How does an antibody hold a stretch of protein where carboxylates sit among greasy side chains? Burying an acid costs it its water, so a binder must offer polar partners while still covering the hydrophobic surface nearby. That is the problem posed by this site on precorrin-2 dehydrogenase from Porcincola intestinalis. Nothing here has been measured: structures and binding outcomes are all computed.

The target sequence: MDRDKEKKSQAPCRLLPVLINLSDKHVCVIGGAPEAERYARFLAACTRHLSVLCEEASEELQAMAGGGRLSLLKQSYSREALYGMDVVFCVSGSEALIRDVSAICRTMGITLYTAGRPDKSDFMLDTDLLTD

The starting antibody Fv: VH: EVQLVESGGSVVQPGRALRLSCAASGITLFDVFDYWVRQAPGKGLEWLGYIITVMDKIYYADSVKGRFTISRDNSKNTLYLQMNSLRIEDTAVYYCAKYFINFAGGFEKVMVWGQGTTVTVSS VL: QSVLTQPRSVSGSPGQSVTISCTGTSSNIGGYNSVSWYQQHPGKAPKFMIYDVSKRPSGVPDRFSGSKSGNTASLIISGLQAEDEADYYCSSAARGGKRVFGGGTQLTVL

The predicted pose of the binder on its target:
């Protein structure tokens, strides 16, 4: 599959470089450490409505939630957690989770980024920009 | 093709200041990072800091924070490094580098380096 | 002291493969998928060889490859050629918005 990217990735569509304003968008990060913290640190400065969904929350995420910088949903993934979201960052998870998140975001019209999976993403992200 | 030329390197005494310039030529499509990196004689590469151009945010290495300032002049397509309170250990070749994304070939990262300018700090 | 640890030197014969290691911590290599590798010939500026752990910029031969496992990144150079004799540096994103370098590895082609 991956070695034949010329044949599979030769879709004719061009990428459109944009700057997106997330200030009033409801943004959800799905995944665990260390990826969830990295994305949360950056996105907390980009939106007023950040949620992080993870089963185990680091001390950093708990401190951020206690400071009001994000809403922490310490639970297993469920489709209902995506309700009302504008943008989802799926930053880690099983193949089954990634597939389900992708299917639900497509159905609901939610913009999705899946880390390491351009085939499951609506946009490209230069992760070097995810600085503290 | 993007080319970078550093200038302003010289021999100065400790405690003095010096301003380095990095002039870019060619078409700059979508720069993301502007770097300063130095290399002391016989030593390795040391990151000094960068500007994230799209977010107007600047980060510095601890070794130079408070003494060095990175800035840009977009009208001149030029990156600057202001070095204050120079020390003997600041003696090095100073490089600038630009990192940008080529969207025409997908999502390809491109980095261009200058050839360096030499700063010697000695009594 | 360099934050990332590289061997001081490695050597190989033409046609062989060599691996250059780069070891950090969870605060850099382990926590970020942002390893890059640079080649530097004497008196020259560094050249961008690998980014994002394993991706090659245009114009870099496919005999250069990269990987990481845990806190250790690797540059693999197969089919060694005389022109590969140079210093090689690894670099990684790090906590606090910073970037860190390894101390460099001198590759000698025998």

HC and LC mark the binder's heavy and light chains, and numbering runs sequentially along each chain. Each step modifies the current lead, the best design so far.

What's the verdict on HC Lys109Asp? Unfavourable, with much weaker predicted binding. In CDR-H3, the lysine forms salt bridges with target Asp126 and Asp128. The variant has no reliable pose, plausibly because an acid now faces two other acids.

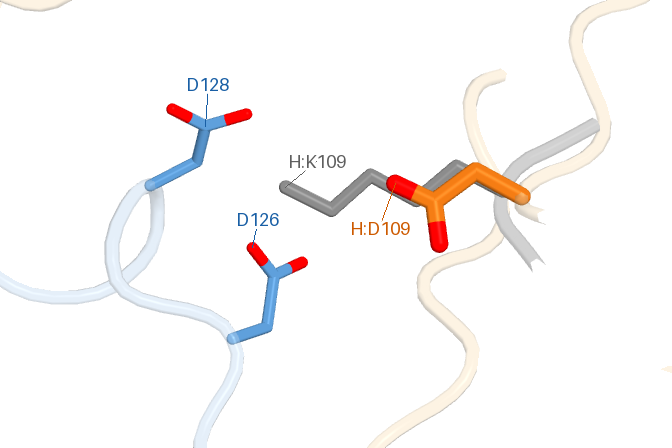
HC Lys109Asp laid onto the earlier pose near target Asp126 and Asp128, with the old side chain gray, the new one orange and target residues blue. The close-ups each come from a single predicted structure, whose polar contacts are dashed; only those that persist from model to model count as bonds in the text.

How's binding affected by HC Val32Leu? Negatively, the model predicts. This CDR-H1 valine rests against target Leu129, and leucine keeps that contact while also reaching target Asp126. Extra hydrocarbon beside a carboxylate may be a poor trade.

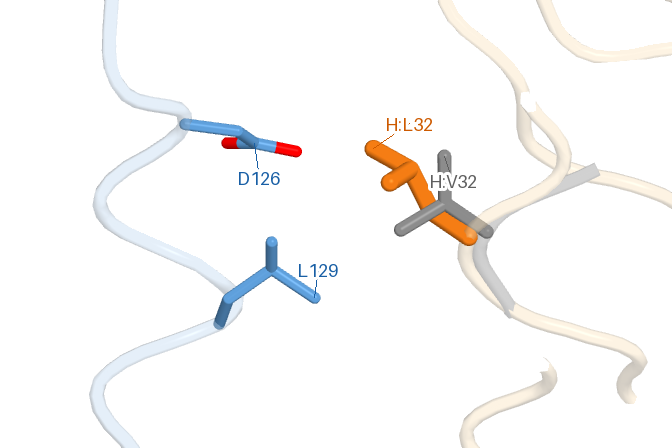
HC Val32Leu beside target Asp126 and Leu129.

Is a variant with HC Tyr59Lys, HC Ile101Arg and LC Gly97Arg better, worse or the same as the current lead? Far worse, by prediction. Beforehand, the CDR-H2 tyrosine hydrogen-bonds to target Thr131, the CDR-H3 isoleucine lies against target Asp126, and the CDR-L3 glycine grazes the target's last two residues. Afterwards, no dependable pose emerges. No single substitution can be blamed, but positive charge alone seems insufficient near these acids.

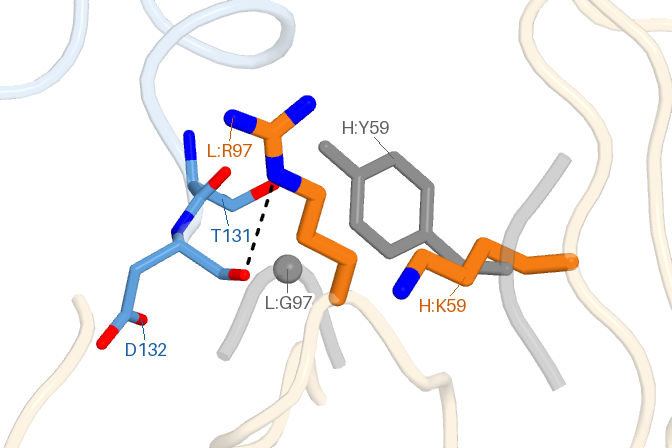
LC Gly97Arg and HC Tyr59Lys with target Thr131 and Asp132.

What's the verdict on HC Leu29Ile, LC Tyr32Trp and LC Ala93Lys together? Favourable: predicted binding improves, and all three carry forward. In CDR-L1, tyrosine meets only target Arg38, whereas tryptophan also covers Leu130, Thr131 and Asp132. In CDR-L3, alanine makes no lasting contact, but lysine lies against target Asp128 and hydrogen-bonds to the backbone of Thr127, Asp128 and Leu130. Backbone carbonyls are natural partners for its ammonium group.

HC position 29, in CDR-H1, has no steady contact either way. Elsewhere, LC Gly31 gains a backbone hydrogen bond to target Arg38, while HC Tyr59 and LC Ser34 lose their hydrogen bonds. This step alone cannot divide the credit.

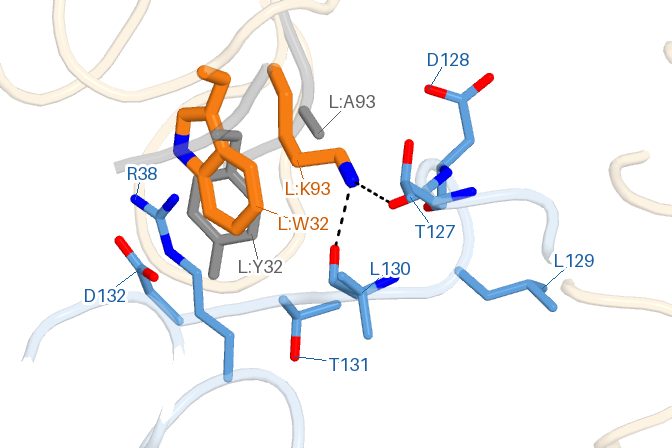
LC Tyr32Trp and LC Ala93Lys with target Arg38 and Thr127 through Asp132.

How's binding affected by HC Val32Asn, LC Trp32Glu and LC Lys93Arg? It is predicted to weaken. The asparagine trades contact with target Leu129 for a hydrogen bond to Asp126. The glutamate loses the tryptophan's contacts and lands beside target Glu35, a like charge. The arginine makes a salt bridge with target Asp128, but drops the backbone bonds and approaches target Arg38. The losses probably outweigh the new polar contacts.

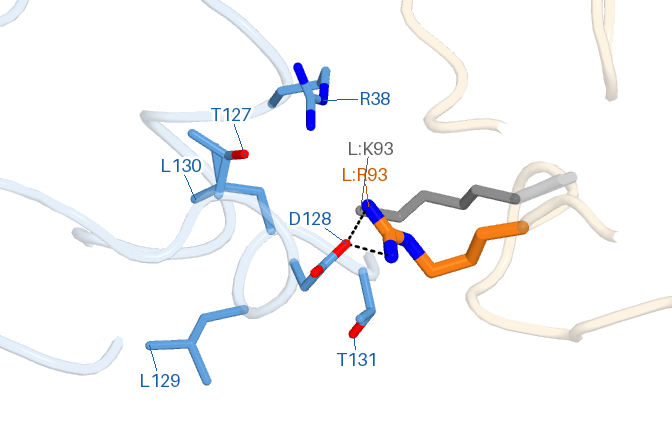
LC Lys93Arg with target Arg38 and Thr127 through Thr131.

Is LC Trp32Tyr better, worse or the same? Worse, in the model. The restored tyrosine touches target Arg38 and hydrogen-bonds to Asp132, but no longer covers Leu130 or Thr131. This reversion isolates the tryptophan and suggests that its broader ring matters.

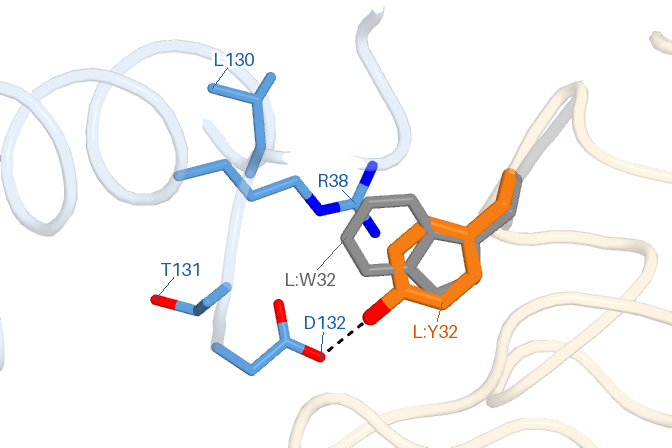
LC Trp32Tyr with target Arg38 and Leu130 through Asp132.

What's the verdict on LC Lys93Ser? Unfavourable, with weaker computed binding. Serine only brushes target Asp128 and appears too short to replace the lysine's backbone bonds. HC Tyr59 and LC Ser34 regain their hydrogen bonds without making up the difference, so the lysine seems to contribute too.

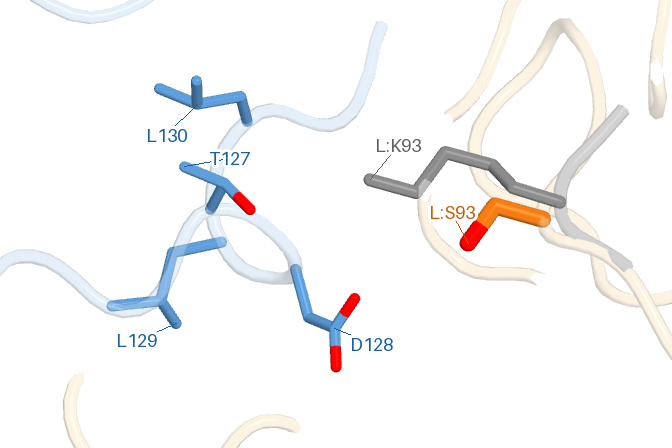
LC Lys93Ser with target Thr127 through Leu130.

How's binding affected by LC Trp32Arg? Very negatively, by prediction. Arginine pairs with target Asp132, but gives up Leu130 and Thr131 and brings positive charge close to target Arg38. Repulsion and lost packing likely cost more than the salt bridge returns.

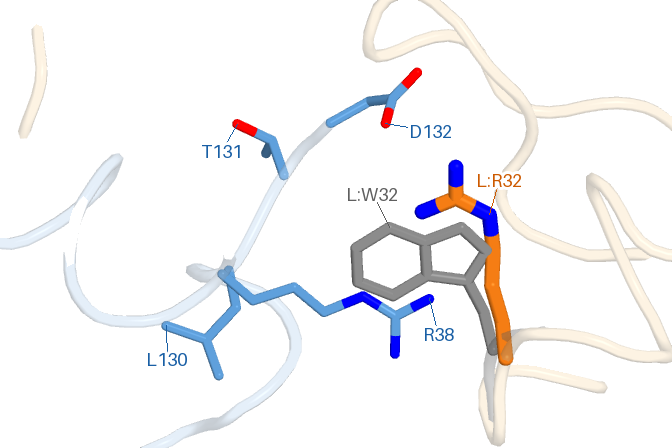
LC Trp32Arg with target Arg38 and Leu130 through Asp132.

How does LC Ser34Tyr compare with the current lead? Predicted binding is about the same, and the substitution is not kept. The CDR-L1 serine skims target Asp128, while tyrosine presses against it. More contact with an acid apparently need not help.

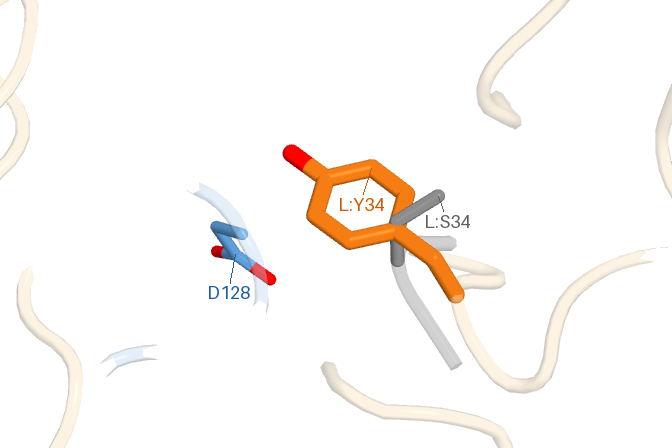
LC Ser34Tyr beside target Asp128.

What's the verdict on LC Gly96Tyr? Neutral: modelled binding is essentially unchanged, so glycine stays. This CDR-L3 position goes from slight contact with target Asp132 to a backbone hydrogen bond, and LC Arg95 gains a salt bridge to the same acid. The contacts don't explain the lack of benefit.

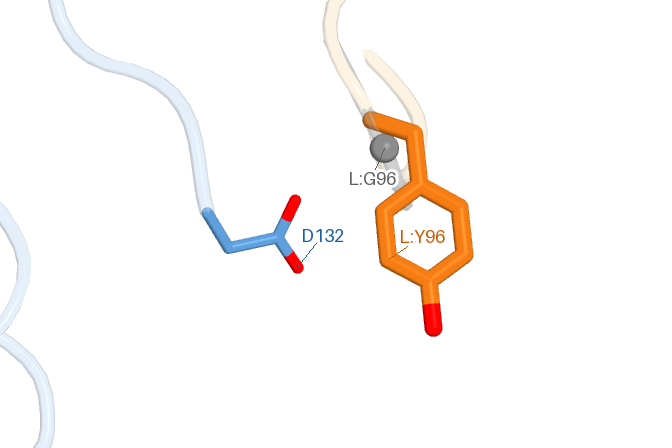
LC Gly96Tyr beside target Asp132.

How's binding affected by LC Trp32Ala? It is predicted to fall sharply, and the complex cannot be placed with confidence. A methyl group presumably cannot span from target Arg38 to Leu130, Thr131 and Asp132 as the indole ring does.

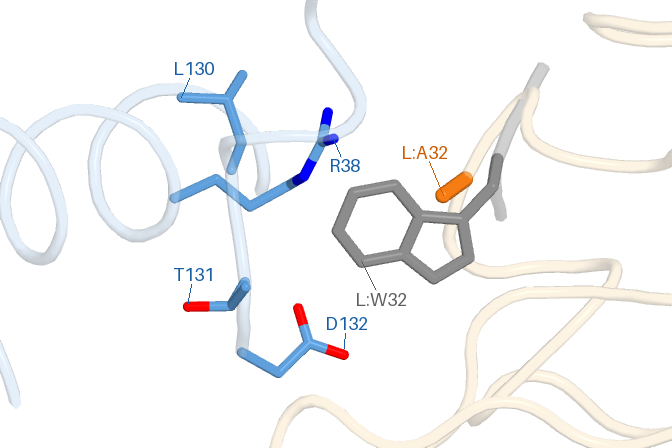
LC Trp32Ala with target Arg38 and Leu130 through Asp132.

Is LC Trp32Glu on its own better, worse or the same? Far worse, the model says. Glutamate could in principle pair with target Arg38, yet it hardly reaches it and loses the ring's other contacts. With either charge faring badly, this position seems to need a broad, neutral surface.

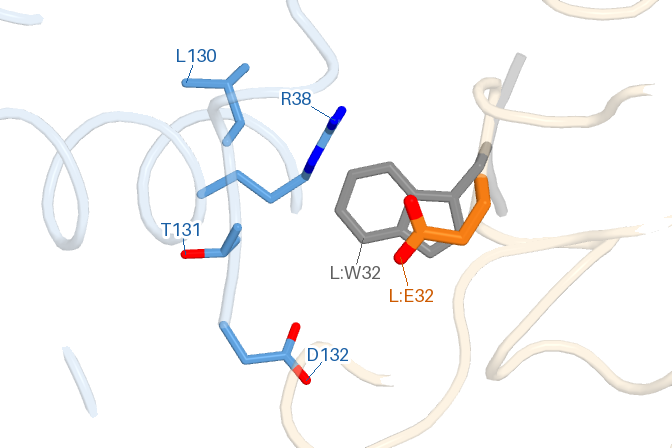
LC Trp32Glu with target Arg38 and Leu130 through Asp132.

What's the verdict on HC Ile52Asn? Favourable: predicted binding improves, and this becomes the current lead. Old and new CDR-H2 residues alike only graze target Leu129, so direct contact doesn't explain it. HC Val54 now settles against that leucine and HC Ile101 against target Asp126, hinting at an indirect adjustment of the loops.

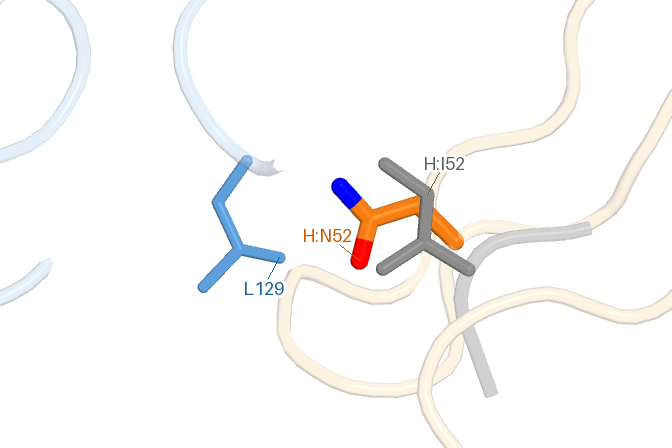
HC Ile52Asn near target Leu129.

How's binding affected by HC Tyr99Arg? Positively, by prediction, and the arginine joins the current lead. The CDR-H3 tyrosine touches and hydrogen-bonds to target Asp126 and Asp128, whereas arginine forms salt bridges with both. Charge placed directly on this acidic pair probably outweighs the packing lost at HC Phe30 and HC Ile101.

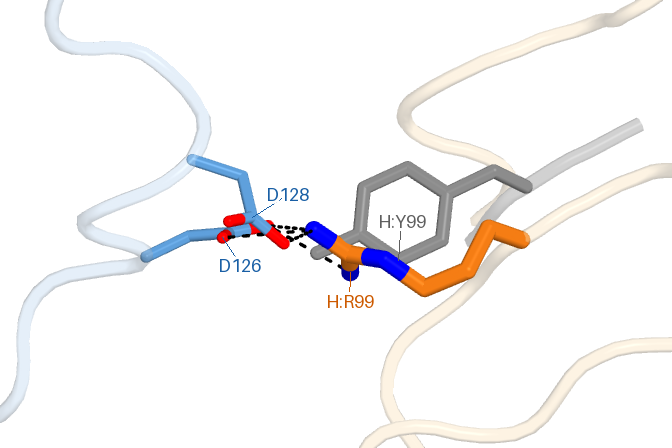
HC Tyr99Arg with target Asp126 and Asp128.

Is the combination of HC Phe107His, LC Trp32Lys and LC Lys93Pro better, worse or the same? Far worse, as computed. The CDR-H3 phenylalanine lies across target Met124, Leu125 and Asp126, while histidine touches Leu15 and Met124. The new lysine replaces the tryptophan's packing with a salt bridge to target Asp132, and proline cannot donate the hydrogen bonds that held the target backbone. HC Lys109 also loses its bridge to target Asp126. Any of these could contribute.

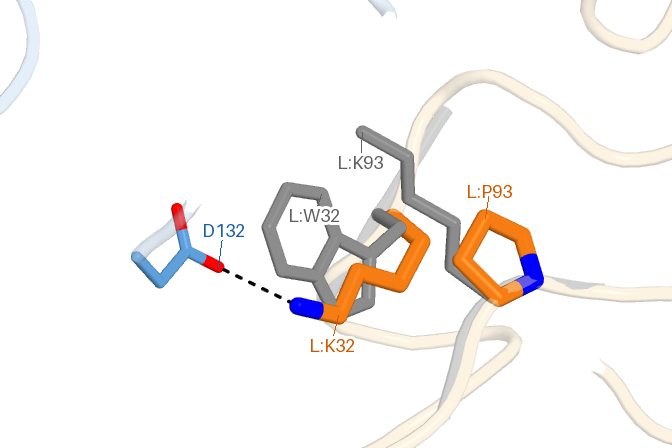
LC Trp32Lys and LC Lys93Pro near target Asp132, with the old binder laid onto the new pose.

What's the verdict on LC Trp32Tyr in this newer lead? Unfavourable again, with weaker predicted binding. Tyrosine keeps target Arg38 and bonds to Asp132, but leaves Leu130 and Thr131 uncovered. The heavy-chain changes do not appear to make the larger ring dispensable.

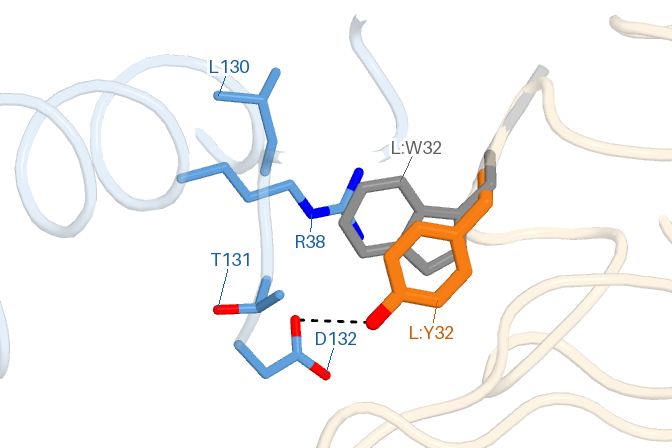
LC Trp32Tyr with target Arg38, Leu130, Thr131 and Asp132.

How's binding affected by HC Phe33Leu, LC Lys93Arg and LC Arg95Tyr? Negatively, in the model. In CDR-H1, leucine keeps the phenylalanine's contact with target Asp128 but loses Leu129, as does HC Val32. The new arginine retains backbone bonding only to target Leu130, and LC position 95, in CDR-L3, just brushes target Asp132 either way. Thinner packing and lost hydrogen bonds are plausible causes, though neither is isolated.

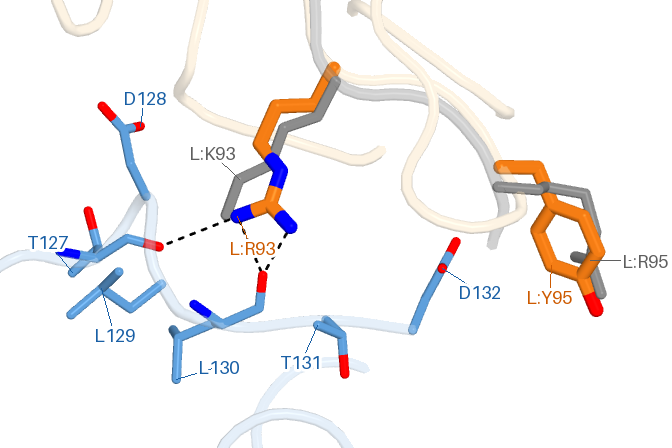
LC Lys93Arg and LC Arg95Tyr with target Thr127 through Asp132.

The best design overall carries HC Leu29Ile, HC Ile52Asn, HC Tyr99Arg, LC Tyr32Trp and LC Ala93Lys. It is predicted to bind far better than the start, with a confidently modelled interface.

Its sequence: VH: EVQLVESGGSVVQPGRALRLSCAASGITIFDVFDYWVRQAPGKGLEWLGYINTVMDKIYYADSVKGRFTISRDNSKNTLYLQMNSLRIEDTAVYYCAKRFINFAGGFEKVMVWGQGTTVTVSS VL: QSVLTQPRSVSGSPGQSVTISCTGTSSNIGGWNSVSWYQQHPGKAPKFMIYDVSKRPSGVPDRFSGSKSGNTASLIISGLQAEDEADYYCSSKARGGKRVFGGGTQLTVL

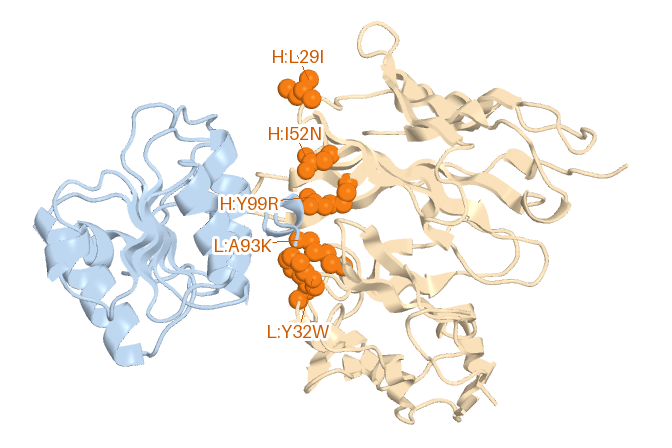
The final complex, with the target pale blue, the binder pale orange and side chains that differ from the start as orange spheres.

So what does this target want? The predictions favour precisely placed positive charge: HC Arg99 and HC Lys109 on target Asp126 and Asp128, and LC Lys93 on the backbone of target Thr127, Asp128 and Leu130. They favour a broad aromatic ring at LC position 32, where tryptophan spans target Arg38 and Leu130 through Asp132 and beats every alternative tried.

Hydrophobic contacts complete the modelled interface, with HC Val32, Phe33 and Val54 around target Leu129, HC Met55 on target Phe42, HC Phe103 on target Pro17, and HC Phe107 across target Met124 through Asp126. Asparagine is preferred to isoleucine at HC position 52, perhaps indirectly. The predictions argue against an acid at HC position 109, a bulkier leucine at HC position 32, smaller or charged residues at LC position 32, and assuming that a new salt bridge will pay for lost packing or backbone hydrogen bonds.